# Reading a Binder Interface on a DUF1330 Domain

A tyrosine stands out on the surface of this target. It lies on a helix beside leucine, valine and glutamate, so one small area offers an aromatic ring, greasy side chains and a negative charge. The target is a DUF1330 domain-containing protein, and the binder is a 93-residue minibinder. All structures and effects on binding described here were computed from models; none has been tested in the laboratory.

Target sequence: MTAKIPEEGIEKFNEYESHVLPLLHEHGAKMERRLQSPDRLIEIHIIWFPSSQSFENYCTDPRRNEHIYLLVESGAEIELRVMKDLK

Starting binder sequence: GKNSGSNGPWQIALRLELDGAIFYVNVSPKMVSITTRDKNLSDYQKRVASELKKELEKAVKEEKGMKETLQVIKDFVAKYPNLKITKSILISQ

Predicted structure:
Amino acid sequence: MTAKIPEEGIEKFNEYESHVLPLLHEHGAKMERRLQSPDRLIEIHIIWFPSSQSFENYCTDPRRNEHIYLLVESGAEIELRVMKDLK
Amino acid sequence: GKNSGSNGPWQIALRLELDGAIFYVNVSPKMVSITTRDKNLSDYQKRVASELKKELEKAVKEEKGMKETLQVIKDFVAKYPNLKITKSILISQ
């Protein structure tokens, strides 16, 4: 996941993350890398999921949906890419 | 940029405004949700939100893609005075 966040939205984006990232472990997922640009306006996450079903369950978790207003209000631009682990 | 391990279905998350009320739409191939944080909605505002949810449920059931579903939202919004999209987030591969 790559996020580009406008400066005025960074607090809302961080609040969104504080609610949704802790749910990863409940789906058996692991945040392998969480990278931030020096200006804090770009984040890159590399997240491992044990299966496609686990990823779908995380994406549709009602607890994430409760906080979607924070993501929308942040104005973040988000890009997702499915990757194969070559190791 | 680097990525999550997602298998990449699309998602649309957006903010609608209707006569001062704010609605948050969250739609993907697996989910349709319209929520509000406002507690004092008119019957008209509730009806419009309900009608949009039904339109999006149809679009998802018909397996429309992200661009087609976004167009459903835009066409719906065009039918109602004072209904407007004020923020949007499009998530896809």
């Amino acid at each position: 996941m790559t996020a580009k966040i406008p400066e005025e939205g960074i607090e809302k984006f961080n609040e969104y993350e504080s609610h949704v990232l802790p749910l990863l472990h409940e789906h058996g997922a692991k945040m392998e890398r969480r990278l931030q640009s020096p200006d804090r306006l770009i984040e890159i996450h590399i997240i491992w999921f044990p299966s496609s079903q686990s990823f779908e369950n995380y994406c549709t978790d009602p607890r994430r949906n409760e906080h979607i207003y924070l993501l929308v209000e942040s104005g973040a631009e988000i890009e997702l890419r499915v990757m194969k682990d070559l190791k | 940029g680097k990525n999550s391990g997602s298998n990449g279905p699309w998602q649309i998350a957006l903010r609608l405004e209707l006569d001062g009320a704010i609605f948050y739409v969250n739609v993907s191939p697996k989910m349709v949700s319209i929520t509000t944080r406002d507690k004092n909605l008119s019957d008209y505002q509730k009806r419009v939100a309900s009608e949009l949810k039904k339109e999006l449920e149809k679009a998802v059931k018909e397996e429309k893609g992200m661009k087609e579903t976004l167009q459903v939202i835009k066409d719906f919004v065009a039918k109602y005075p004072n209904l407007k999209i004020t923020k949007s987030i499009l998530i896809s591969q």

The distinctive tyrosine is the target's Tyr69, with Leu71, Val72 and Glu73 close by in the chain. The rest of the site includes Phe55, Glu56, Cys59, Thr60, Asn65 and Ile68 on helices, and Ile78, Leu80 and Val82 toward a strand edge. In the starting model, the binder's Tyr24 rested against Tyr69, Val72 and Glu73 and hydrogen-bonded to Glu73. Its Arg15 and Lys87 formed salt bridges with the same glutamate. Each variant below was compared with the parent, meaning the best design up to that point.

## The strands near Asn65 and the edge near Leu80

The first variant combined N26D and S28N, both on the binder's strand 2. The pair was predicted to stabilize the complex, and this variant became the new parent. Asp26 kept what Asn26 had: a hydrogen bond to the target's Asn65 and contact with Ile68. At position 28, serine had made no lasting contact, whereas asparagine's side chain hydrogen-bonded to the backbone of Cys59. The longer polar side chain may have helped by reaching the helix, but the binder also shifted, bringing its Pro9 against Leu80 and Val82. The two mutations were not separated.

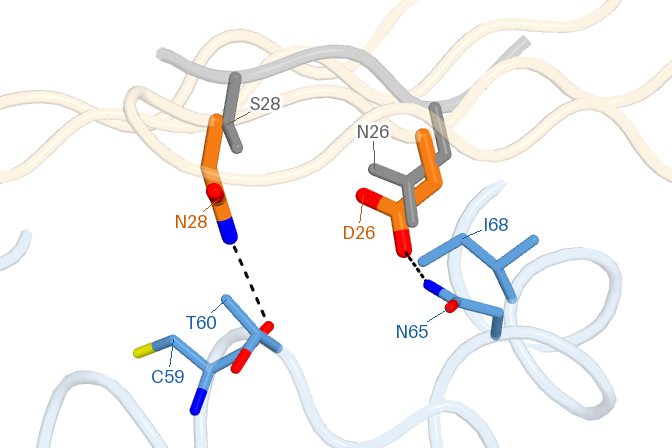
Close-up of N26D and S28N, with old side chains in gray, new ones in orange, and the target's Cys59, Thr60, Asn65 and Ile68 in blue. Here and below, any dashes link polar atoms that lie close in one sampled model; the text follows the consensus of the predictions, so the two can differ.

The next variant carried T35S on strand 3 and S92Y on strand 4. Together they were predicted to destabilize the complex, so the parent stayed in place. Thr35 had only grazed Asn65 and Ile68, and the smaller Ser35 lost even that. Ser92 had paired backbone to backbone with the target's Leu80; Tyr92 kept only a light touch there. Elsewhere, Pro9 left Leu80 and Val82, and Asn28 lost its bond to Cys59. The lost backbone pairing is a plausible contributor, though either mutation could have been responsible.

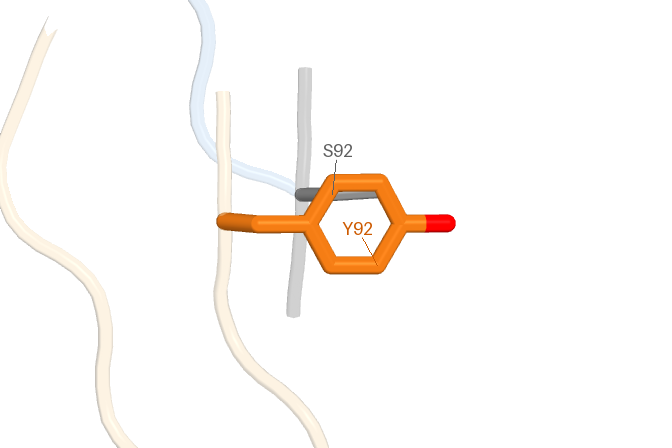
Close-up of S92Y, where no target residue is close enough to be drawn.

G1N, in the binder's first loop, was then tried with S33A on strand 3. This pair, too, was predicted to destabilize the complex and was not carried forward. Gly1 had paired through its backbone with the target's Phe49; Asn1 instead rested against Trp48. Ala33 still touched Asn65, as Ser33 had, but Asp26 lost its hydrogen bond to that residue and Pro9 again left Leu80 and Val82. The side chain gained at Trp48 apparently did not repay these losses, and the model cannot assign them to one mutation.

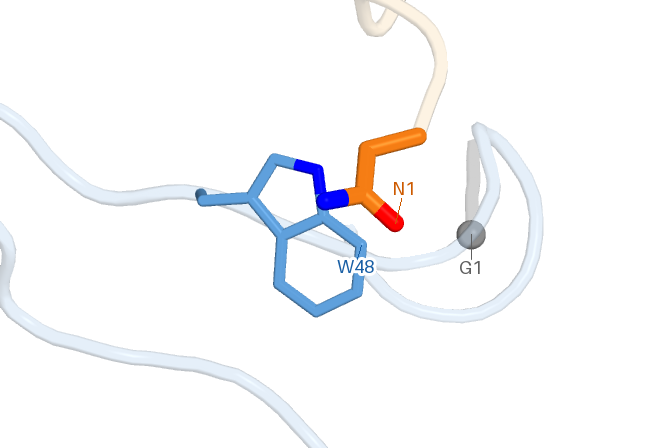
Close-up of G1N, with the old binder laid onto the new pose and the target's Trp48 drawn.

## Tyr24 and the patch from Tyr69 to Glu73

Y24F, at the center of strand 2, came together with S92P on strand 4. The variant was predicted to destabilize the complex, leaving the parent unchanged. Phe24 still lay against Tyr69, Val72 and Glu73, but without a hydroxyl it could not keep the hydrogen bond to Glu73. Pro92 lost the backbone pairing with Leu80. The binder also shifted, and Asn28 let go of Cys59. The missing hydroxyl may have mattered, but this variant alone cannot show how much.

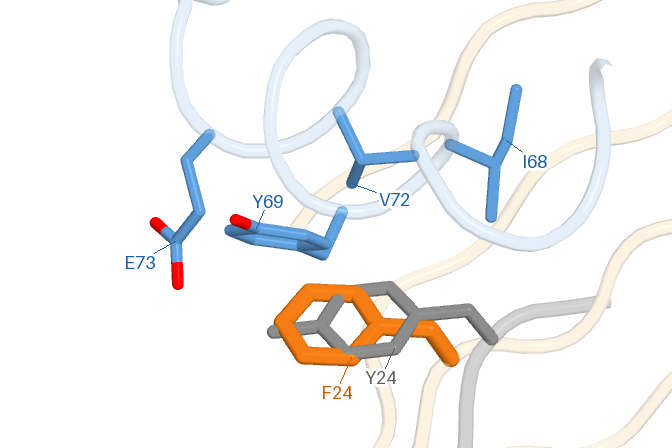
Close-up of Y24F, with the target's Ile68, Tyr69, Val72 and Glu73 drawn.

Y24R was tested alone and was predicted to destabilize the complex strongly. The parent remained the same. The modeling gave no reliable placement for this variant, so its contacts cannot be read. Arginine brings a positive charge that might seem suited to Glu73, but it lacks an aromatic ring to set against Tyr69 and Val72. That loss probably outweighed any help from the charge.

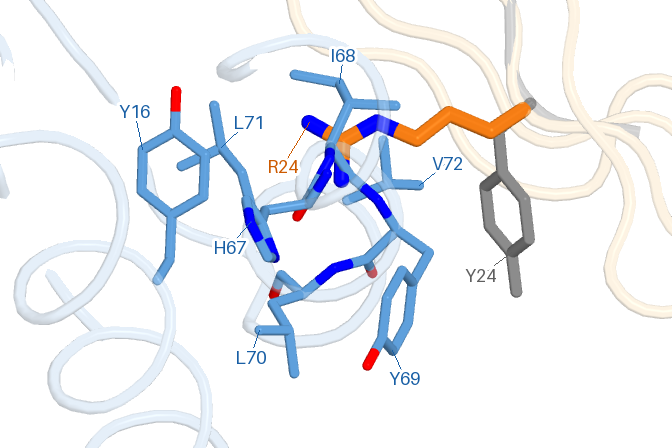
Close-up of Y24R, laid onto the earlier design's pose, with the target's Tyr16, His67, Ile68, Tyr69, Leu70, Leu71 and Val72 drawn.

Y24G, also alone, put the smallest residue at the same position. It was predicted to destabilize the complex strongly and was set aside. Again no trustworthy pose emerged. Glycine has no side chain with which to replace either the ring's contacts or the hydrogen bond, which probably explains much of the damage.

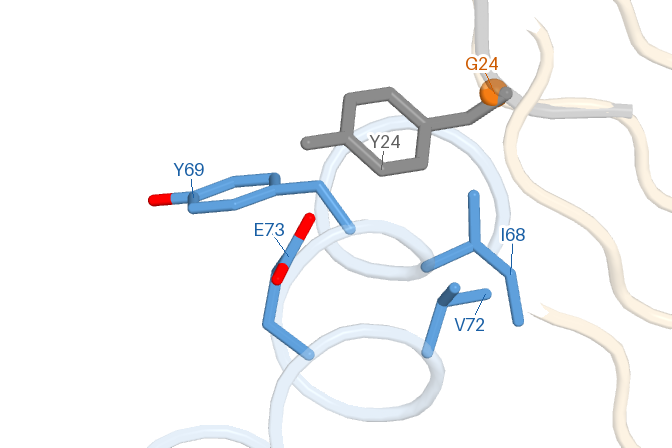
Close-up of Y24G, laid onto the earlier design's pose, with the target's Ile68, Tyr69, Val72 and Glu73 drawn.

## The loops facing Phe55 and Glu56

P9F changed a single loop residue of the binder. It was predicted to stabilize the complex and became the new parent. Pro9 had touched Phe55, Leu80 and Val82. Phe9 kept Phe55 and Leu80, exchanged Val82 for Cys59, and was joined by the binder's Ser6, which now also met Phe55. The larger aromatic side chain probably suits this largely hydrophobic surface better, and here no second mutation clouds the comparison.

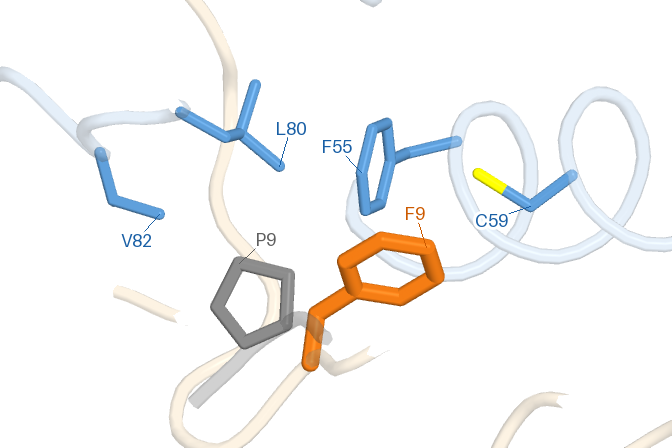
Close-up of P9F, with the target's Phe55, Cys59, Leu80 and Val82 drawn.

K30P replaced a loop lysine, again on its own. It was predicted to destabilize the complex, and the parent was kept. Lys30 had formed a salt bridge with the target's Glu56; Pro30 had no charge to offer and only brushed Thr60. The binder's Met31 also left Thr60, Ser6 left Phe55 and Ser33 left Asn65. Loss of the charge pair is a reasonable partial explanation, alongside these wider changes.

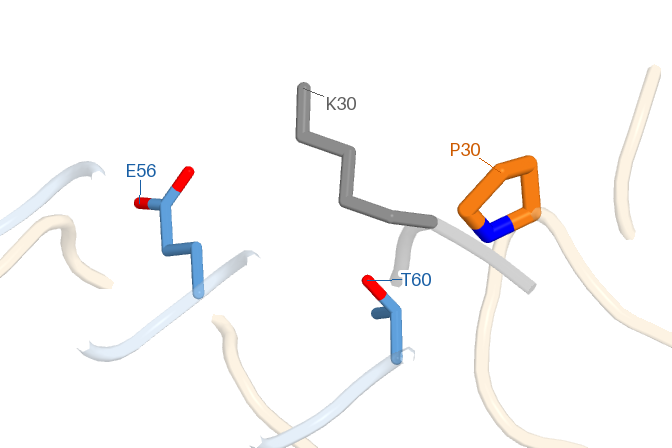
Close-up of K30P, with the target's Glu56 and Thr60 drawn.

## The strands along Ile68, Leu71 and Glu73

A13L on strand 1 was paired with I22K on strand 2. The combination was predicted to stabilize the complex and became the new parent. Ala13 had touched only Ile68, while the larger Leu13 covered both Ile68 and Leu71. Ile22 had made no steady contact; Lys22 came lightly against Glu73. The gain arrived even though Asp26 lost its hydrogen bond to Asn65 and Lys30 its salt bridge with Glu56. Added hydrophobic contact from Leu13 probably helped, but the share owed to Lys22 is unknown.

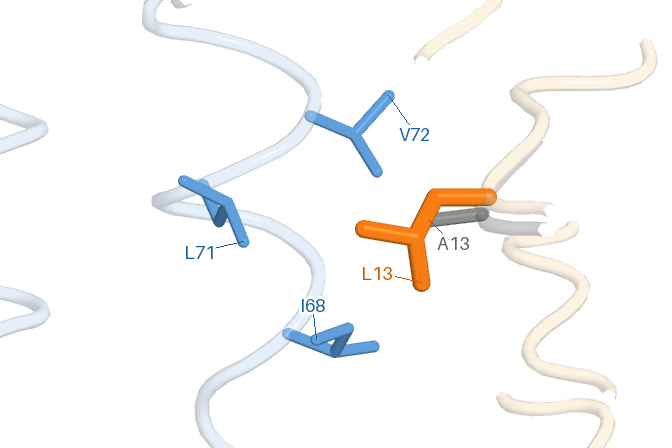
Close-up of A13L, with the target's Ile68, Leu71 and Val72 drawn.

T35Q on strand 3 was joined by Q93I in the loop after strand 4. The pair was predicted to destabilize the complex, so it was not adopted. On paper, the contacts looked richer. Gln35 hydrogen-bonded to both the side chain and backbone of Asn65, where Thr35 had simply rested against it. Ile93 reached Phe55 and Leu80 as well as Val82, the only one of these that Gln93 had touched. Phe9, however, lost Leu80. The contacts do not clearly explain the result.

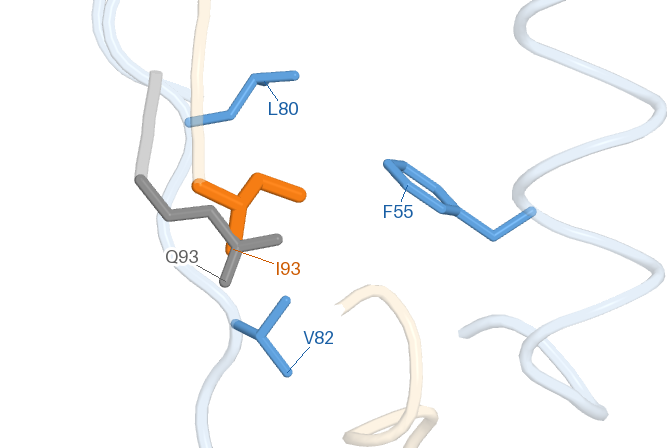
Close-up of Q93I, with the target's Phe55, Leu80 and Val82 drawn.

Y24W on strand 2 was tested with R37L in a loop. Together they were predicted to destabilize the complex, and the parent held its place. Trp24 retained the contacts with Tyr69, Val72 and Glu73, including the hydrogen bond to Glu73, and Leu37 still met Tyr69 as Arg37 had. Salt bridges from Lys30 to Glu56 and from Lys87 to Glu73 even appeared. Nothing in these contacts accounts for the decline.

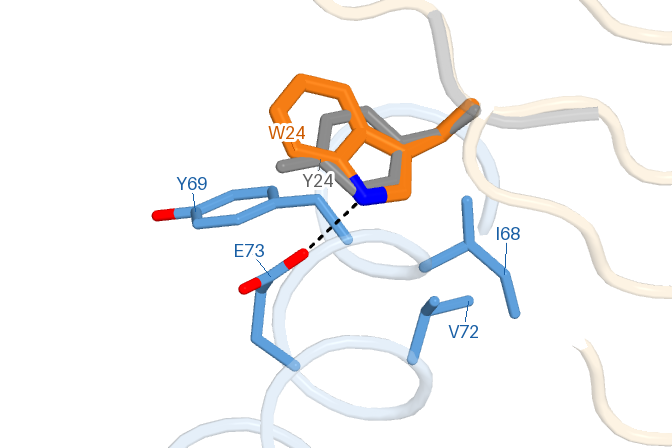
Close-up of Y24W, with the target's Ile68, Tyr69, Val72 and Glu73 drawn.

K22I and N28S, both on strand 2, returned two positions to their starting residues. The variant was predicted to destabilize the complex and was dropped. Ile22 lost the light contact with Glu73, and Ser28 kept a faint touch on Thr60 but not on Cys59. Arg15 no longer lay against Glu73, nor Asp26 against Ile68, nor Thr35 against Asn65. These losses may outweigh the regained salt bridges from Lys30 and Lys87, but the two mutations cannot be ranked.

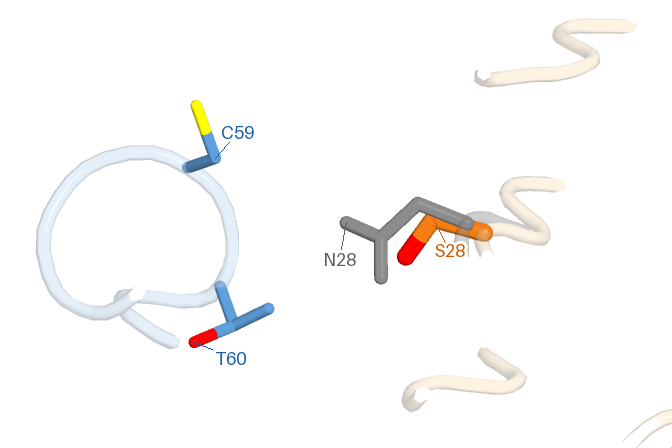
Close-up of N28S, with the target's Cys59 and Thr60 drawn.

## Loop position 9, helix 1 and strand 4

F9S in the loop came with D26G on strand 2. This pair was predicted to destabilize the complex strongly and was rejected. Phe9 had covered Phe55, Cys59 and Leu80; Ser9 held none of them. Gly26 only skimmed Ile68, and Leu13 lost its contact with that same residue. A small polar serine is a poor substitute for an aromatic ring on this surface, which probably contributed, though D26G may have added to the harm.

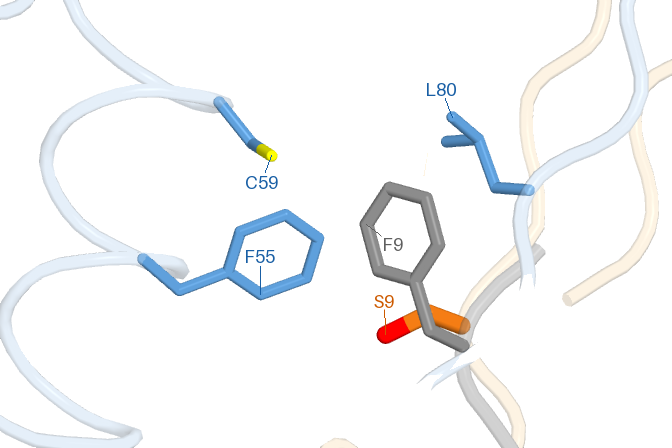
Close-up of F9S, with the target's Phe55, Cys59 and Leu80 drawn.

Y44F and S50A both fell on the binder's helix 1. Together they were predicted to leave the complex's stability about unchanged, and the parent was retained. Neither position made a steady target contact before or after, which fits the neutral result.

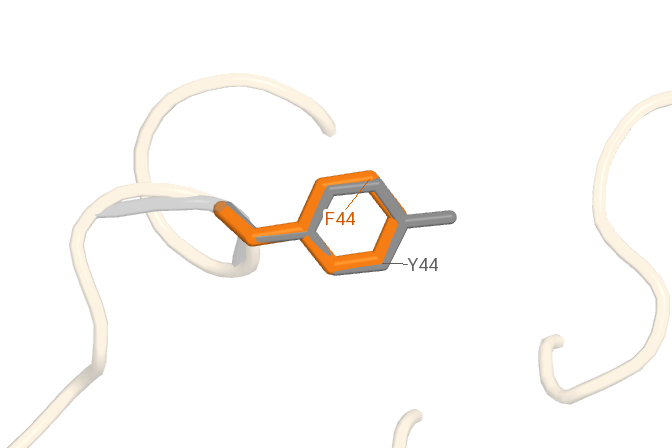
Close-up of Y44F, where no target residue is close enough to be drawn.

F9M in the loop was combined with Y24F on strand 2. The pair was predicted to destabilize the complex, and the parent stayed. Met9 kept Phe55 and gained Glu56 but lost Cys59 and Leu80. Phe24 preserved its packing while losing the hydrogen bond to Glu73. A new salt bridge from Lys22 to Glu73 evidently did not compensate. Either replacement may have contributed.

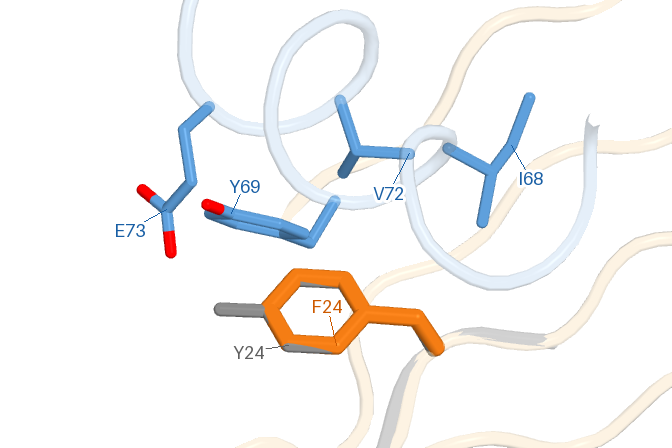
Close-up of Y24F, with the target's Ile68, Tyr69, Val72 and Glu73 drawn.

F9V in the loop was paired with I89R on strand 4. The complex was predicted to be strongly destabilized, and the variant was discarded. The smaller Val9 reached only Phe55. Ile89 had rested on Leu71; Arg89 instead hydrogen-bonded to the backbone of Gly75 and Ala76 and lay near Glu77. Reduced hydrophobic contact at both positions is a likely factor, but their effects were not separated.

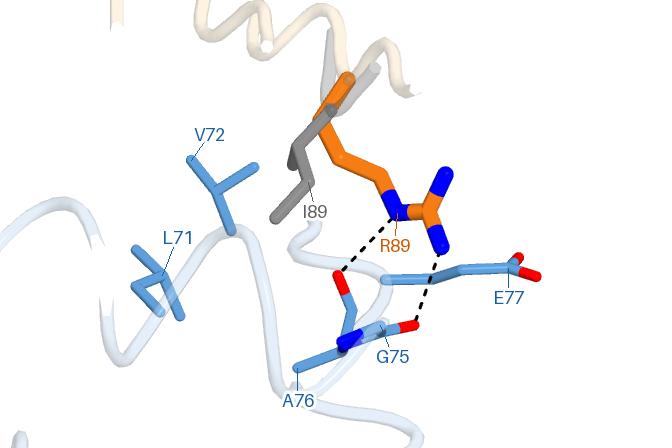
Close-up of I89R, with the target's Leu71, Val72, Gly75, Ala76 and Glu77 drawn.

The best design overall was therefore the variant that introduced A13L and I22K, which also carried P9F, N26D and S28N. It was predicted to be far more stable in complex than the start, with a confidently modeled interface.

Final binder sequence: GKNSGSNGFWQILLRLELDGAKFYVDVNPKMVSITTRDKNLSDYQKRVASELKKELEKAVKEEKGMKETLQVIKDFVAKYPNLKITKSILISQ

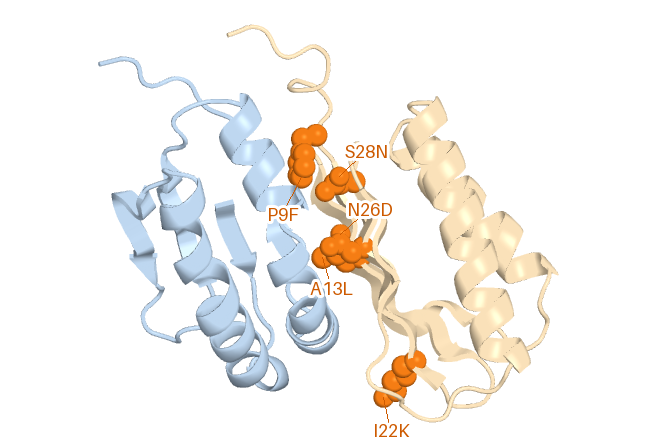
The whole final complex, with the target in pale blue, the binder in pale orange, and side chains that differ from the start as orange spheres.

## What this target wants from a binder

The predictions favor tyrosine at binder position 24, where it meets Tyr69, Val72 and Glu73. Arginine and glycine were each strongly unfavorable alone. Phenylalanine and tryptophan also fared worse, but only alongside other mutations, so the cost of each remains uncertain.

At position 9, they favor a large aromatic side chain against Phe55, Cys59 and Leu80. Phenylalanine improved on proline by itself; serine, methionine and valine all appeared in weaker variants, each with a partner mutation. Leucine at 13 and isoleucine at 89 suit the greasy surface around Ile68 and Leu71, though neither was tested alone.

Around the acids, basic side chains are reasonable: Arg15 and Lys87 near Glu73, perhaps Lys22 too. Lysine at 30 was favored over proline, yet its salt bridge with Glu56 was absent from the best model, so that bond does not seem essential. Asp26 and Asn28 belong to the favored combination, with their separate contributions unresolved.

It seems prudent to avoid shrinking or charging the hydrophobic contacts, and to be careful at position 92, where both replacements lost a backbone pairing with Leu80 in weaker variants. Finally, extra contacts are not a guarantee: some variants gained hydrogen bonds or salt bridges and were still predicted to be less stable.